# Tuning a minibinder against Corynebacterium SecB

The target was the preprotein translocase subunit SecB from Corynebacterium, possibly a single domain of it: MGEGTELIISESYSVAKVSAEAKNFSNDGEEIPINVTMTFGVHLADDALGLEVCVNRTGDDADIIAAVRGVYMLSEPATQEQQLEILSSWAGPRTLAATQLKLNELAASIDRAVVPFPKDMESAFAPEAFAEFFG

The starting design was a helical minibinder of 88 residues: SPEEIVERVFREKFREIKRLVKEEGKDVEEAKREMAKKGLEEAAEELGVSVEEVRRILREAYERTESLVLALVLMIVEELEEEEEEED

Predicted complex (target, then binder):
Amino acid sequence: MGEGTELIISESYSVAKVSAEAKNFSNDGEEIPINVTMTFGVHLADDALGLEVCVNRTGDDADIIAAVRGVYMLSEPATQEQQLEILSSWAGPRTLAATQLKLNELAASIDRAVVPFPKDMESAFAPEAFAEFFG
Amino acid sequence: SPEEIVERVFREKFREIKRLVKEEGKDVEEAKREMAKKGLEEAAEELGVSVEEVRRILREAYERTESLVLALVLMIVEELEEEEEEED
Repeated sequence: MGEGTELIISESYSVAKVSAEAKNFSNDGEEIPINVTMTFGVHLADDALGLEVCVNRTGDDADIIAAVRGVYMLSEPATQEQQLEILSSWAGPRTLAATQLKLNELAASIDRAVVPFPKDMESAFAPEAFAEFFG
Repeated sequence: SPEEIVERVFREKFREIKRLVKEEGKDVEEAKREMAKKGLEEAAEELGVSVEEVRRILREAYERTESLVLALVLMIVEELEEEEEEED
């Protein structure tokens, strides 16, 4: 328990995709409906793991996309059980946080409202969510 | 090919980073910086090109293969490049 995360010796983040488009809108006091969706992809290698998290924020006032790839270097090859633990308990929350930060920067850059992510969005990284990447 | 040589050199440096940290207790950020510099110099020497050309080849190799190891190496090399620009 916890042995998977002990293998991590380095974490690095890079921006995989950004897009921000301000739209013409008129707002006389009404809240603007905003939709936030998340997708992710996993890449496994001998001694490293990758997780790319893409968040798509859409609304009448703007469309904003941010995708961040987190890469985790391991001190030795991980078992499948260790890889699942790393992805679900470490990489998921951390890569999502990096993606959220970038989304907020993009929103500010076009003078649009920051949308806080739901508190339970990290539950999307439960071990079951990664099963398809292990065959 | 130049991309294959660059990939091989940086995969060797990737393994050396792990060894330095695991076996010698070296600071991981220092190991990453040192091995990125060595990888650039060794690839440049083997290919007979400038370090700048090695950086270009590395980016092309990453874009073609989407290798996770090359992604990490490229992140390290880009950080190193930014630090050098600040010194000027």

The site consisted mostly of target strands, with residues from Ile9 to Ser14, His43 to Gly50 and Arg69 to Glu76. Of these, Asp47, Ser75 and Glu76 lay in loops. All structures and binding outcomes here were computed, not measured.

Each mutant was built from the working design, meaning the best binder up to that point, and compared with it.

## The binder's helical framework

When p.Phe14Met and p.Ala71Val were introduced into the starting design, predicted binding held steady. These mutations put a flexible side chain in place of a ring on helix 1 and added bulk on helix 4. Neither design could be placed reliably on the target, so there were no contacts to interpret, and the pair was dropped.

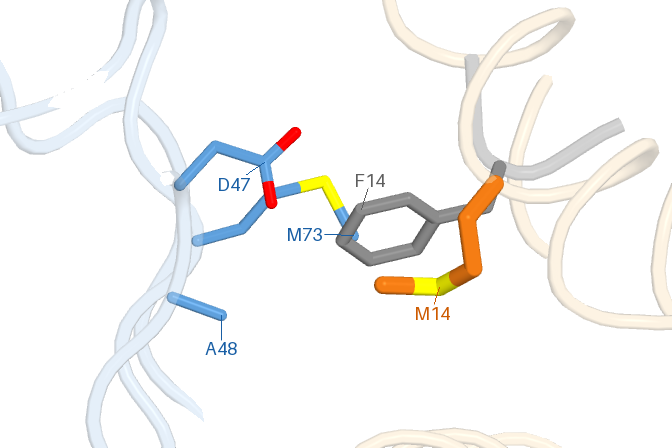
Binder mutation p.Phe14Met, with the old side chain in gray, the new one in orange, and target Asp47, Ala48 and Met73 in blue. In every panel, a dashed line is a polar contact in that particular model; only those that persist from model to model count as bonds in the text.

The next mutant carried p.Tyr62Asp; binding stayed about level, per the model. The new carboxylate on helix 3 only grazed target Arg69, and the opposite charges formed no salt bridge. The starting sequence remained the working design.

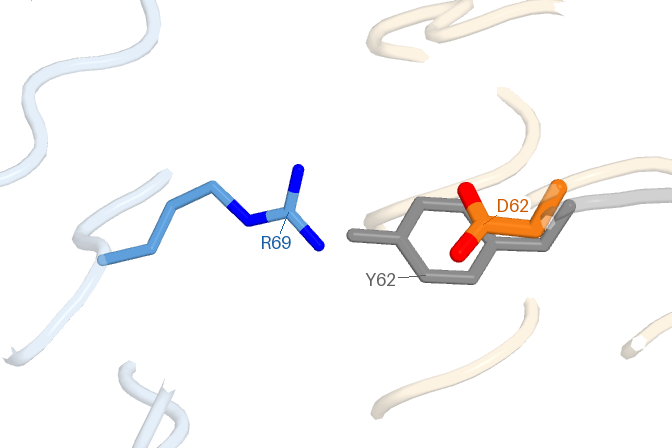
Binder mutation p.Tyr62Asp with target Arg69.

For the binder carrying p.Val21Ile, p.Val28Phe and p.Glu66Gln, predicted association was disfavored relative to the working design. The mutations enlarged side chains on helices 1 and 2 and removed a loop charge. With no dependable binding arrangement before or after, contacts could not explain the decline. All three were discarded.

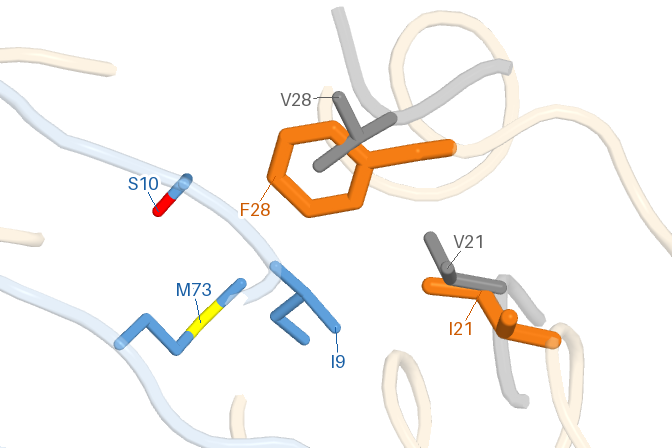
Binder mutations p.Val28Phe and p.Val21Ile with target Ile9, Ser10 and Met73.

## Helices 1 and 4 and the target's strands

Together, p.Phe14Tyr and p.Met75Ile seemed to enhance predicted affinity, and both were kept. The binder now took up a defined position. On helix 1, Tyr14 hydrogen-bonded to the backbone of target Asp47 and lay against that residue and target Met73. On helix 4, Ile75 rested on target Ser12 and Ser14. The added hydroxyl and the stiffer, branched side chain could each have helped, and this mutant did not separate them.

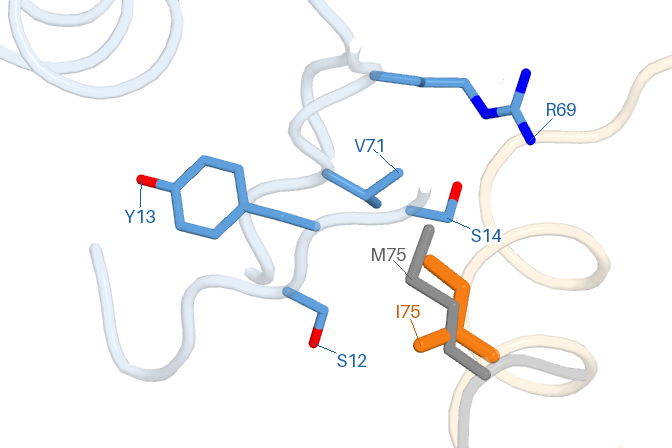
Binder mutation p.Met75Ile with target Ser12, Tyr13, Ser14, Arg69 and Val71.

Given p.Lys22Leu, the model expected improved binding. The lysine on helix 1 had only brushed target Ser75, whereas leucine settled against it. One turn away, binder Lys18 gained a hydrogen bond to the backbone of target Leu74, suggesting that the shorter, uncharged residue let the helix sit more snugly. Leu22 joined the working design.

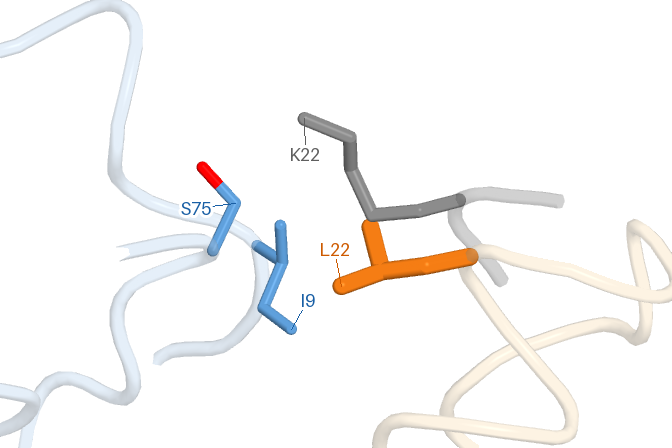
Binder mutation p.Lys22Leu with target Ile9 and Ser75.

When p.Ser67Asp and p.Ala71Leu were introduced, predicted binding improved, and both were carried forward. In the binder's loop, Asp67 gave up the serine's faint contact with target His43. On helix 4, Leu71 packed against target Val71, which alanine had scarcely reached, and binder Tyr14 gained a further hydrogen bond to target Asp47. Filling a hydrophobic gap was a plausible cause, though neither mutation was tested alone.

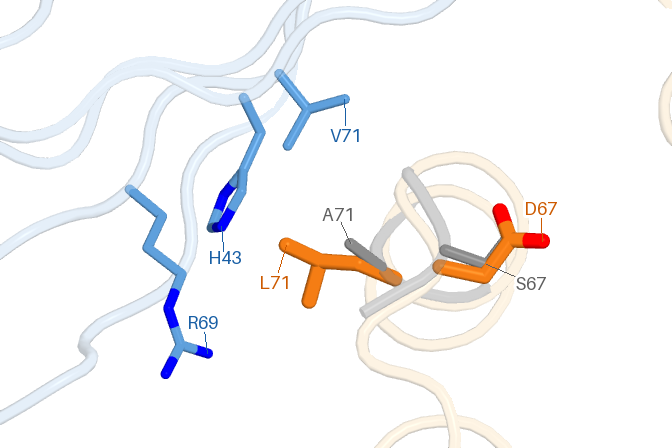
Binder mutations p.Ala71Leu and p.Ser67Asp with target His43, Arg69 and Val71.

## Around target Asp47 and Met73

The reversion p.Tyr14Phe came next; binding dropped, per the model, so tyrosine stayed. Phenylalanine still lay against target Asp47 and Met73 but could not hydrogen-bond to the aspartate's backbone or side chain. Since only the hydroxyl had been removed, its polar contacts probably supplied something that ring packing could not.

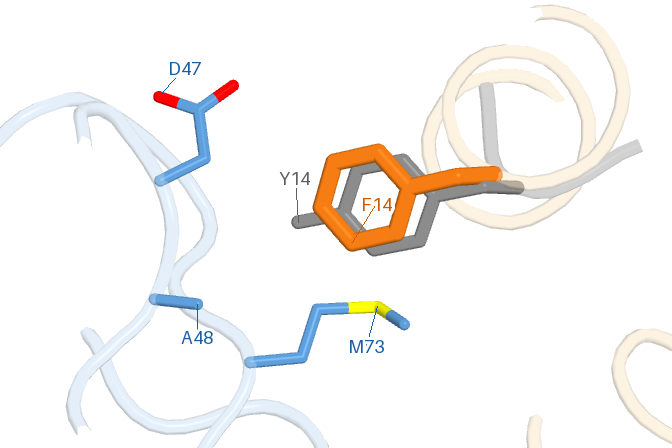
Binder mutation p.Tyr14Phe with target Asp47, Ala48 and Met73.

For the binder carrying p.Lys18Tyr, predicted association was on par with the working design. Lys18 had formed a salt bridge with target Asp47, leaned on target Met73 and Ser75, and hydrogen-bonded to the backbone of target Leu74. Tyrosine instead covered target Ile9, Asp47, Met73 and Leu74, bonding to the backbones of Asp47 and Leu74. Those contacts may have offset losing both the salt bridge and binder Ile17's packing against target Met73. Lysine was retained.

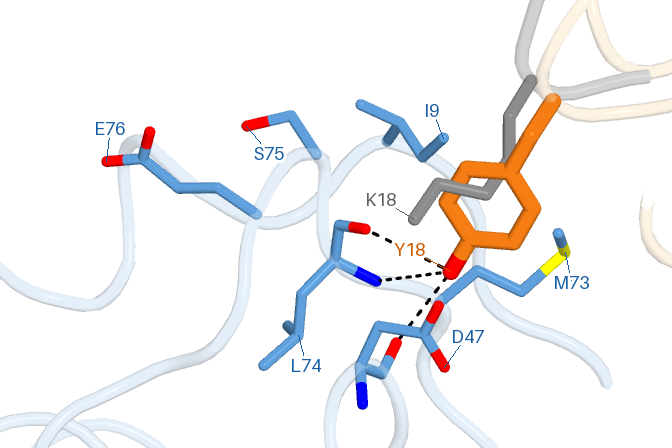
Binder mutation p.Lys18Tyr with target Ile9, Asp47, Met73, Leu74 and Ser75.

## Around target His43 and Val71

The combination of p.Leu68Tyr, p.Leu71Gly and p.Glu79Asp seemed to diminish predicted affinity sharply and was discarded. On helix 4, Leu68 had covered target His43, Ala48, Leu49, Gly50 and Val71, Leu71 had met target Val71, and Glu79 had skimmed target Tyr13. The mutant could no longer be placed with confidence. Tyrosine may have crowded the patch, or glycine may have removed packing and loosened the helix, but the cause was not isolated.

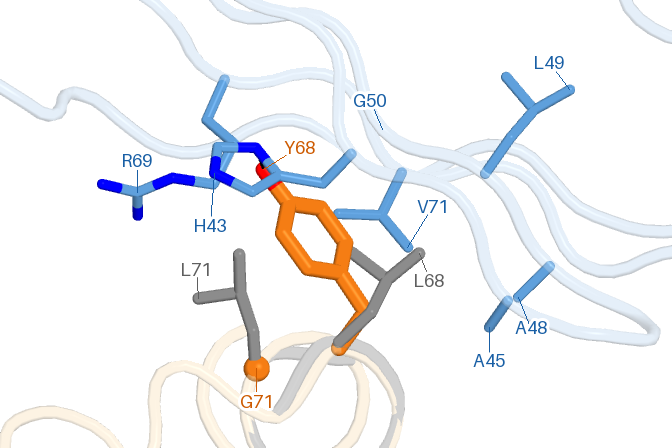
Binder mutations p.Leu68Tyr and p.Leu71Gly with target His43, Ala48, Leu49, Gly50 and Val71.

Given p.Leu22Asn and p.Leu68Met, the model expected weaker binding, and neither was kept. Binder Asn22 traded packing against target Ser75 for a hydrogen bond to its backbone, while Met68 lost leucine's contacts with target Ala48 and Val71. Binder Tyr62 also lost a hydrogen bond to target Arg69, and Ile75 exchanged target Ser12 for Val71. The new polar contact apparently did not compensate for these losses.

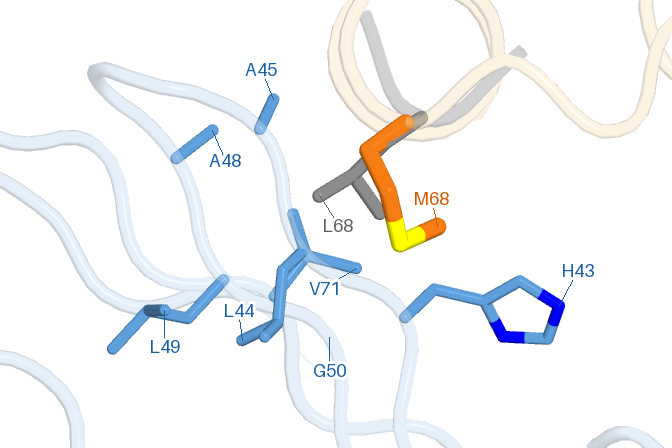
Binder mutation p.Leu68Met with target His43, Ala48, Leu49, Gly50 and Val71.

When p.Leu68Ile was introduced alone, predicted binding held steady. Isoleucine preserved the packing against target His43, Leu49, Gly50 and Val71, though not Ala48. The patch thus seemed tolerant of different branching in a hydrophobic residue of equal size. The working design was unchanged.

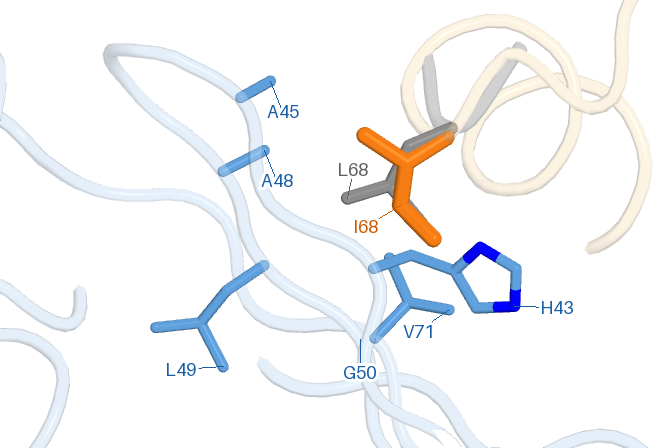
Binder mutation p.Leu68Ile with target His43, Ala48, Leu49, Gly50 and Val71.

## The binder's lysines and the approach to helix 4

Another mutant combined p.Lys18Asp and p.Lys32Ser; binding fell steeply, per the model, and both lysines stayed. No reliable complex emerged. Aspartate could have repelled target Asp47, the former salt-bridge partner of Lys18. On helix 2, serine may have been too short to reproduce Lys32's hydrogen bonds to target Ser10 and Ser12. Either or both could have been responsible.

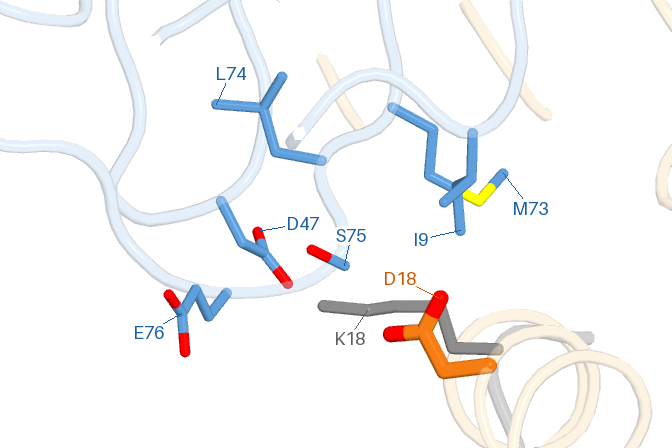
Binder mutation p.Lys18Asp, overlaid on the earlier design's pose, with target Asp47, Met73, Leu74 and Ser75.

For the binder carrying p.Tyr62Ala, p.Glu66Gly and p.Leu68Ala, predicted association was favored over the working design, and all three were adopted. Ala62 gave up the hydrogen bond to target Arg69. In the loop, where glutamate had made no lasting contact, Gly66 used its backbone to hydrogen-bond to target His43. Ala68 still met target His43, Ala48 and Leu49.

Nearby, binder Leu71 switched from target Val71 to His43, and binder Ile75 picked up target Val71. Binder Tyr14 lost its extra hydrogen bond to target Asp47. Smaller residues and a more flexible loop may together have allowed a better fit around the histidine.

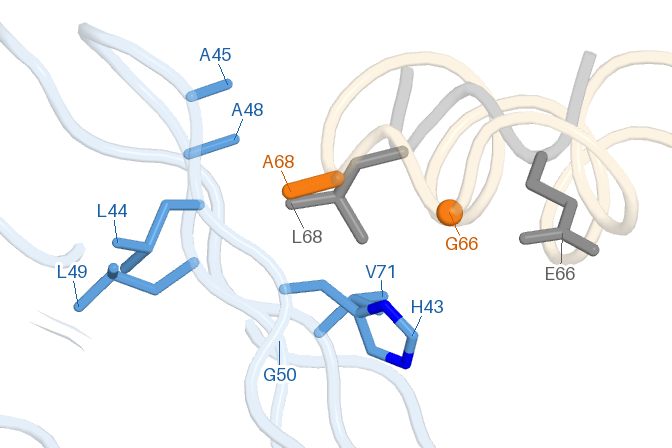
Binder mutations p.Leu68Ala and p.Glu66Gly with target His43, Leu44, Ala48, Leu49 and Val71.

Pairing p.Lys18Leu with p.Leu22Lys seemed to diminish predicted affinity, so both were dropped. Binder Leu18 touched target Asp47 and Met73 but could make neither the salt bridge nor the hydrogen bond to target Leu74. Binder Lys22 packed against target Ser75 and bonded to its backbone. The lost polar contacts probably mattered, although lysine had already fared worse than leucine at position 22.

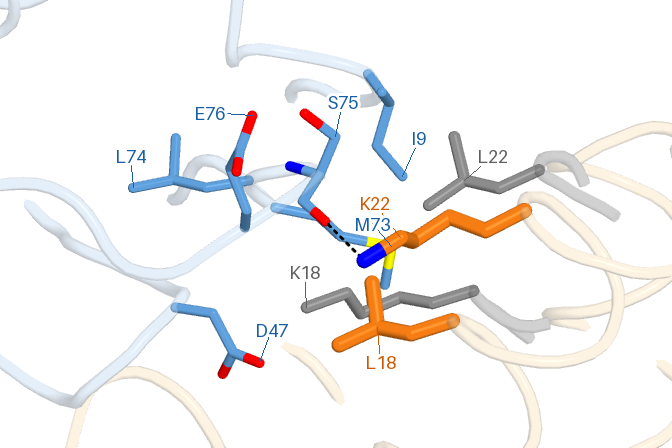
Binder mutations p.Lys18Leu and p.Leu22Lys with target Asp47, Met73, Leu74 and Ser75.

Given p.Ile5Val and p.Ala62Phe, the model expected improved binding, and both entered the working design. Position 5 on helix 1 made no persistent target contact either way, while Phe62 laid a ring from helix 3 against target His43. Binder Ala68 gained a backbone-to-backbone hydrogen bond with target Leu44, binder Lys32 reached target Met73, and binder Leu71 replaced Leu72 against target Val71. The ring looked the likelier contributor, but an indirect effect of valine could not be excluded.

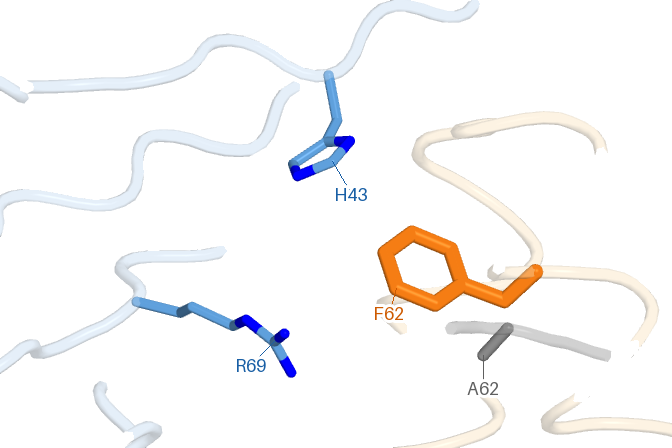
Binder mutation p.Ala62Phe with target His43 and Arg69.

When p.Lys18Leu and p.Leu72Ala were introduced, predicted binding declined severely, and the pair was rejected. Binder Leu18 retained only packing against target Asp47, and position 72 on helix 4 moved from target Met73 to Val71. The binder shifted, losing Lys32's contact with target Met73 and Ala68's backbone bond to target Leu44. Both mutations removed contacts with Met73, which may have unsettled the wider interface.

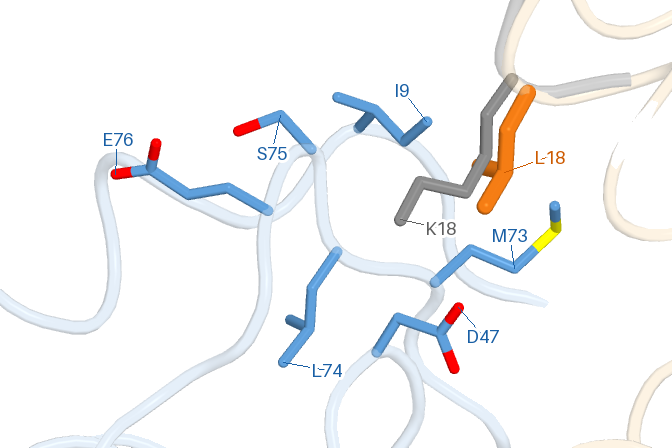
Binder mutation p.Lys18Leu with target Asp47, Met73, Leu74 and Ser75.

## The whole interface

The best design carried p.Ile5Val, p.Phe14Tyr, p.Lys22Leu, p.Tyr62Phe, p.Glu66Gly, p.Ser67Asp, p.Leu68Ala, p.Ala71Leu and p.Met75Ile. It had a confidently modelled interface and was predicted to bind far better than the starting design.

Its sequence was: SPEEVVERVFREKYREIKRLVLEEGKDVEEAKREMAKKGLEEAAEELGVSVEEVRRILREAFERTGDAVLLLVLIIVEELEEEEEEED

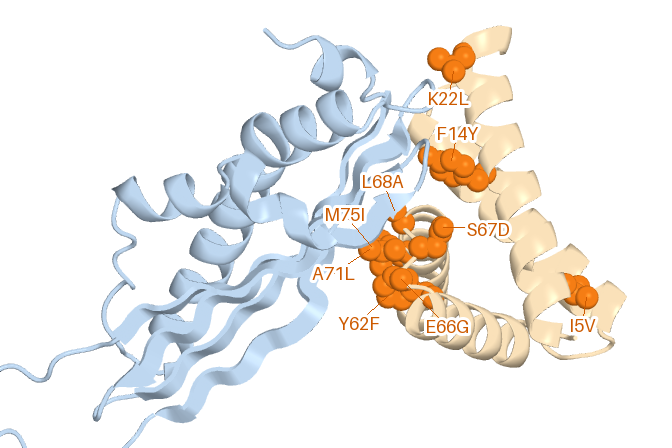
The final complex, with the target in pale blue, the binder in pale orange, and side chains that differ from the start as orange spheres.

Around target Asp47 and Met73 to Ser75, the predictions favored side chains that could both pack and hydrogen-bond to backbone: tyrosine at binder position 14, and lysine or tyrosine at 18. Binder Ile17 and Leu22 added hydrophobic packing, while Lys32 spanned target Ser10 and Met73.

Around target His43, they favored the combination of aromatic Phe62 with small Gly66 and Ala68, whose backbones bonded to the target. Aliphatic binder residues Leu71, Leu72 and Ile75 covered the patch around target Val71 and Met73.

The clearest thing to avoid was removing the hydroxyl of binder Tyr14. Lysine at 22 also fared worse than leucine. On evidence from combined mutations only, the predictions disfavored aspartate or leucine at 18, asparagine at 22, tyrosine or methionine at 68, and cutting back the side chains at 32, 71 or 72.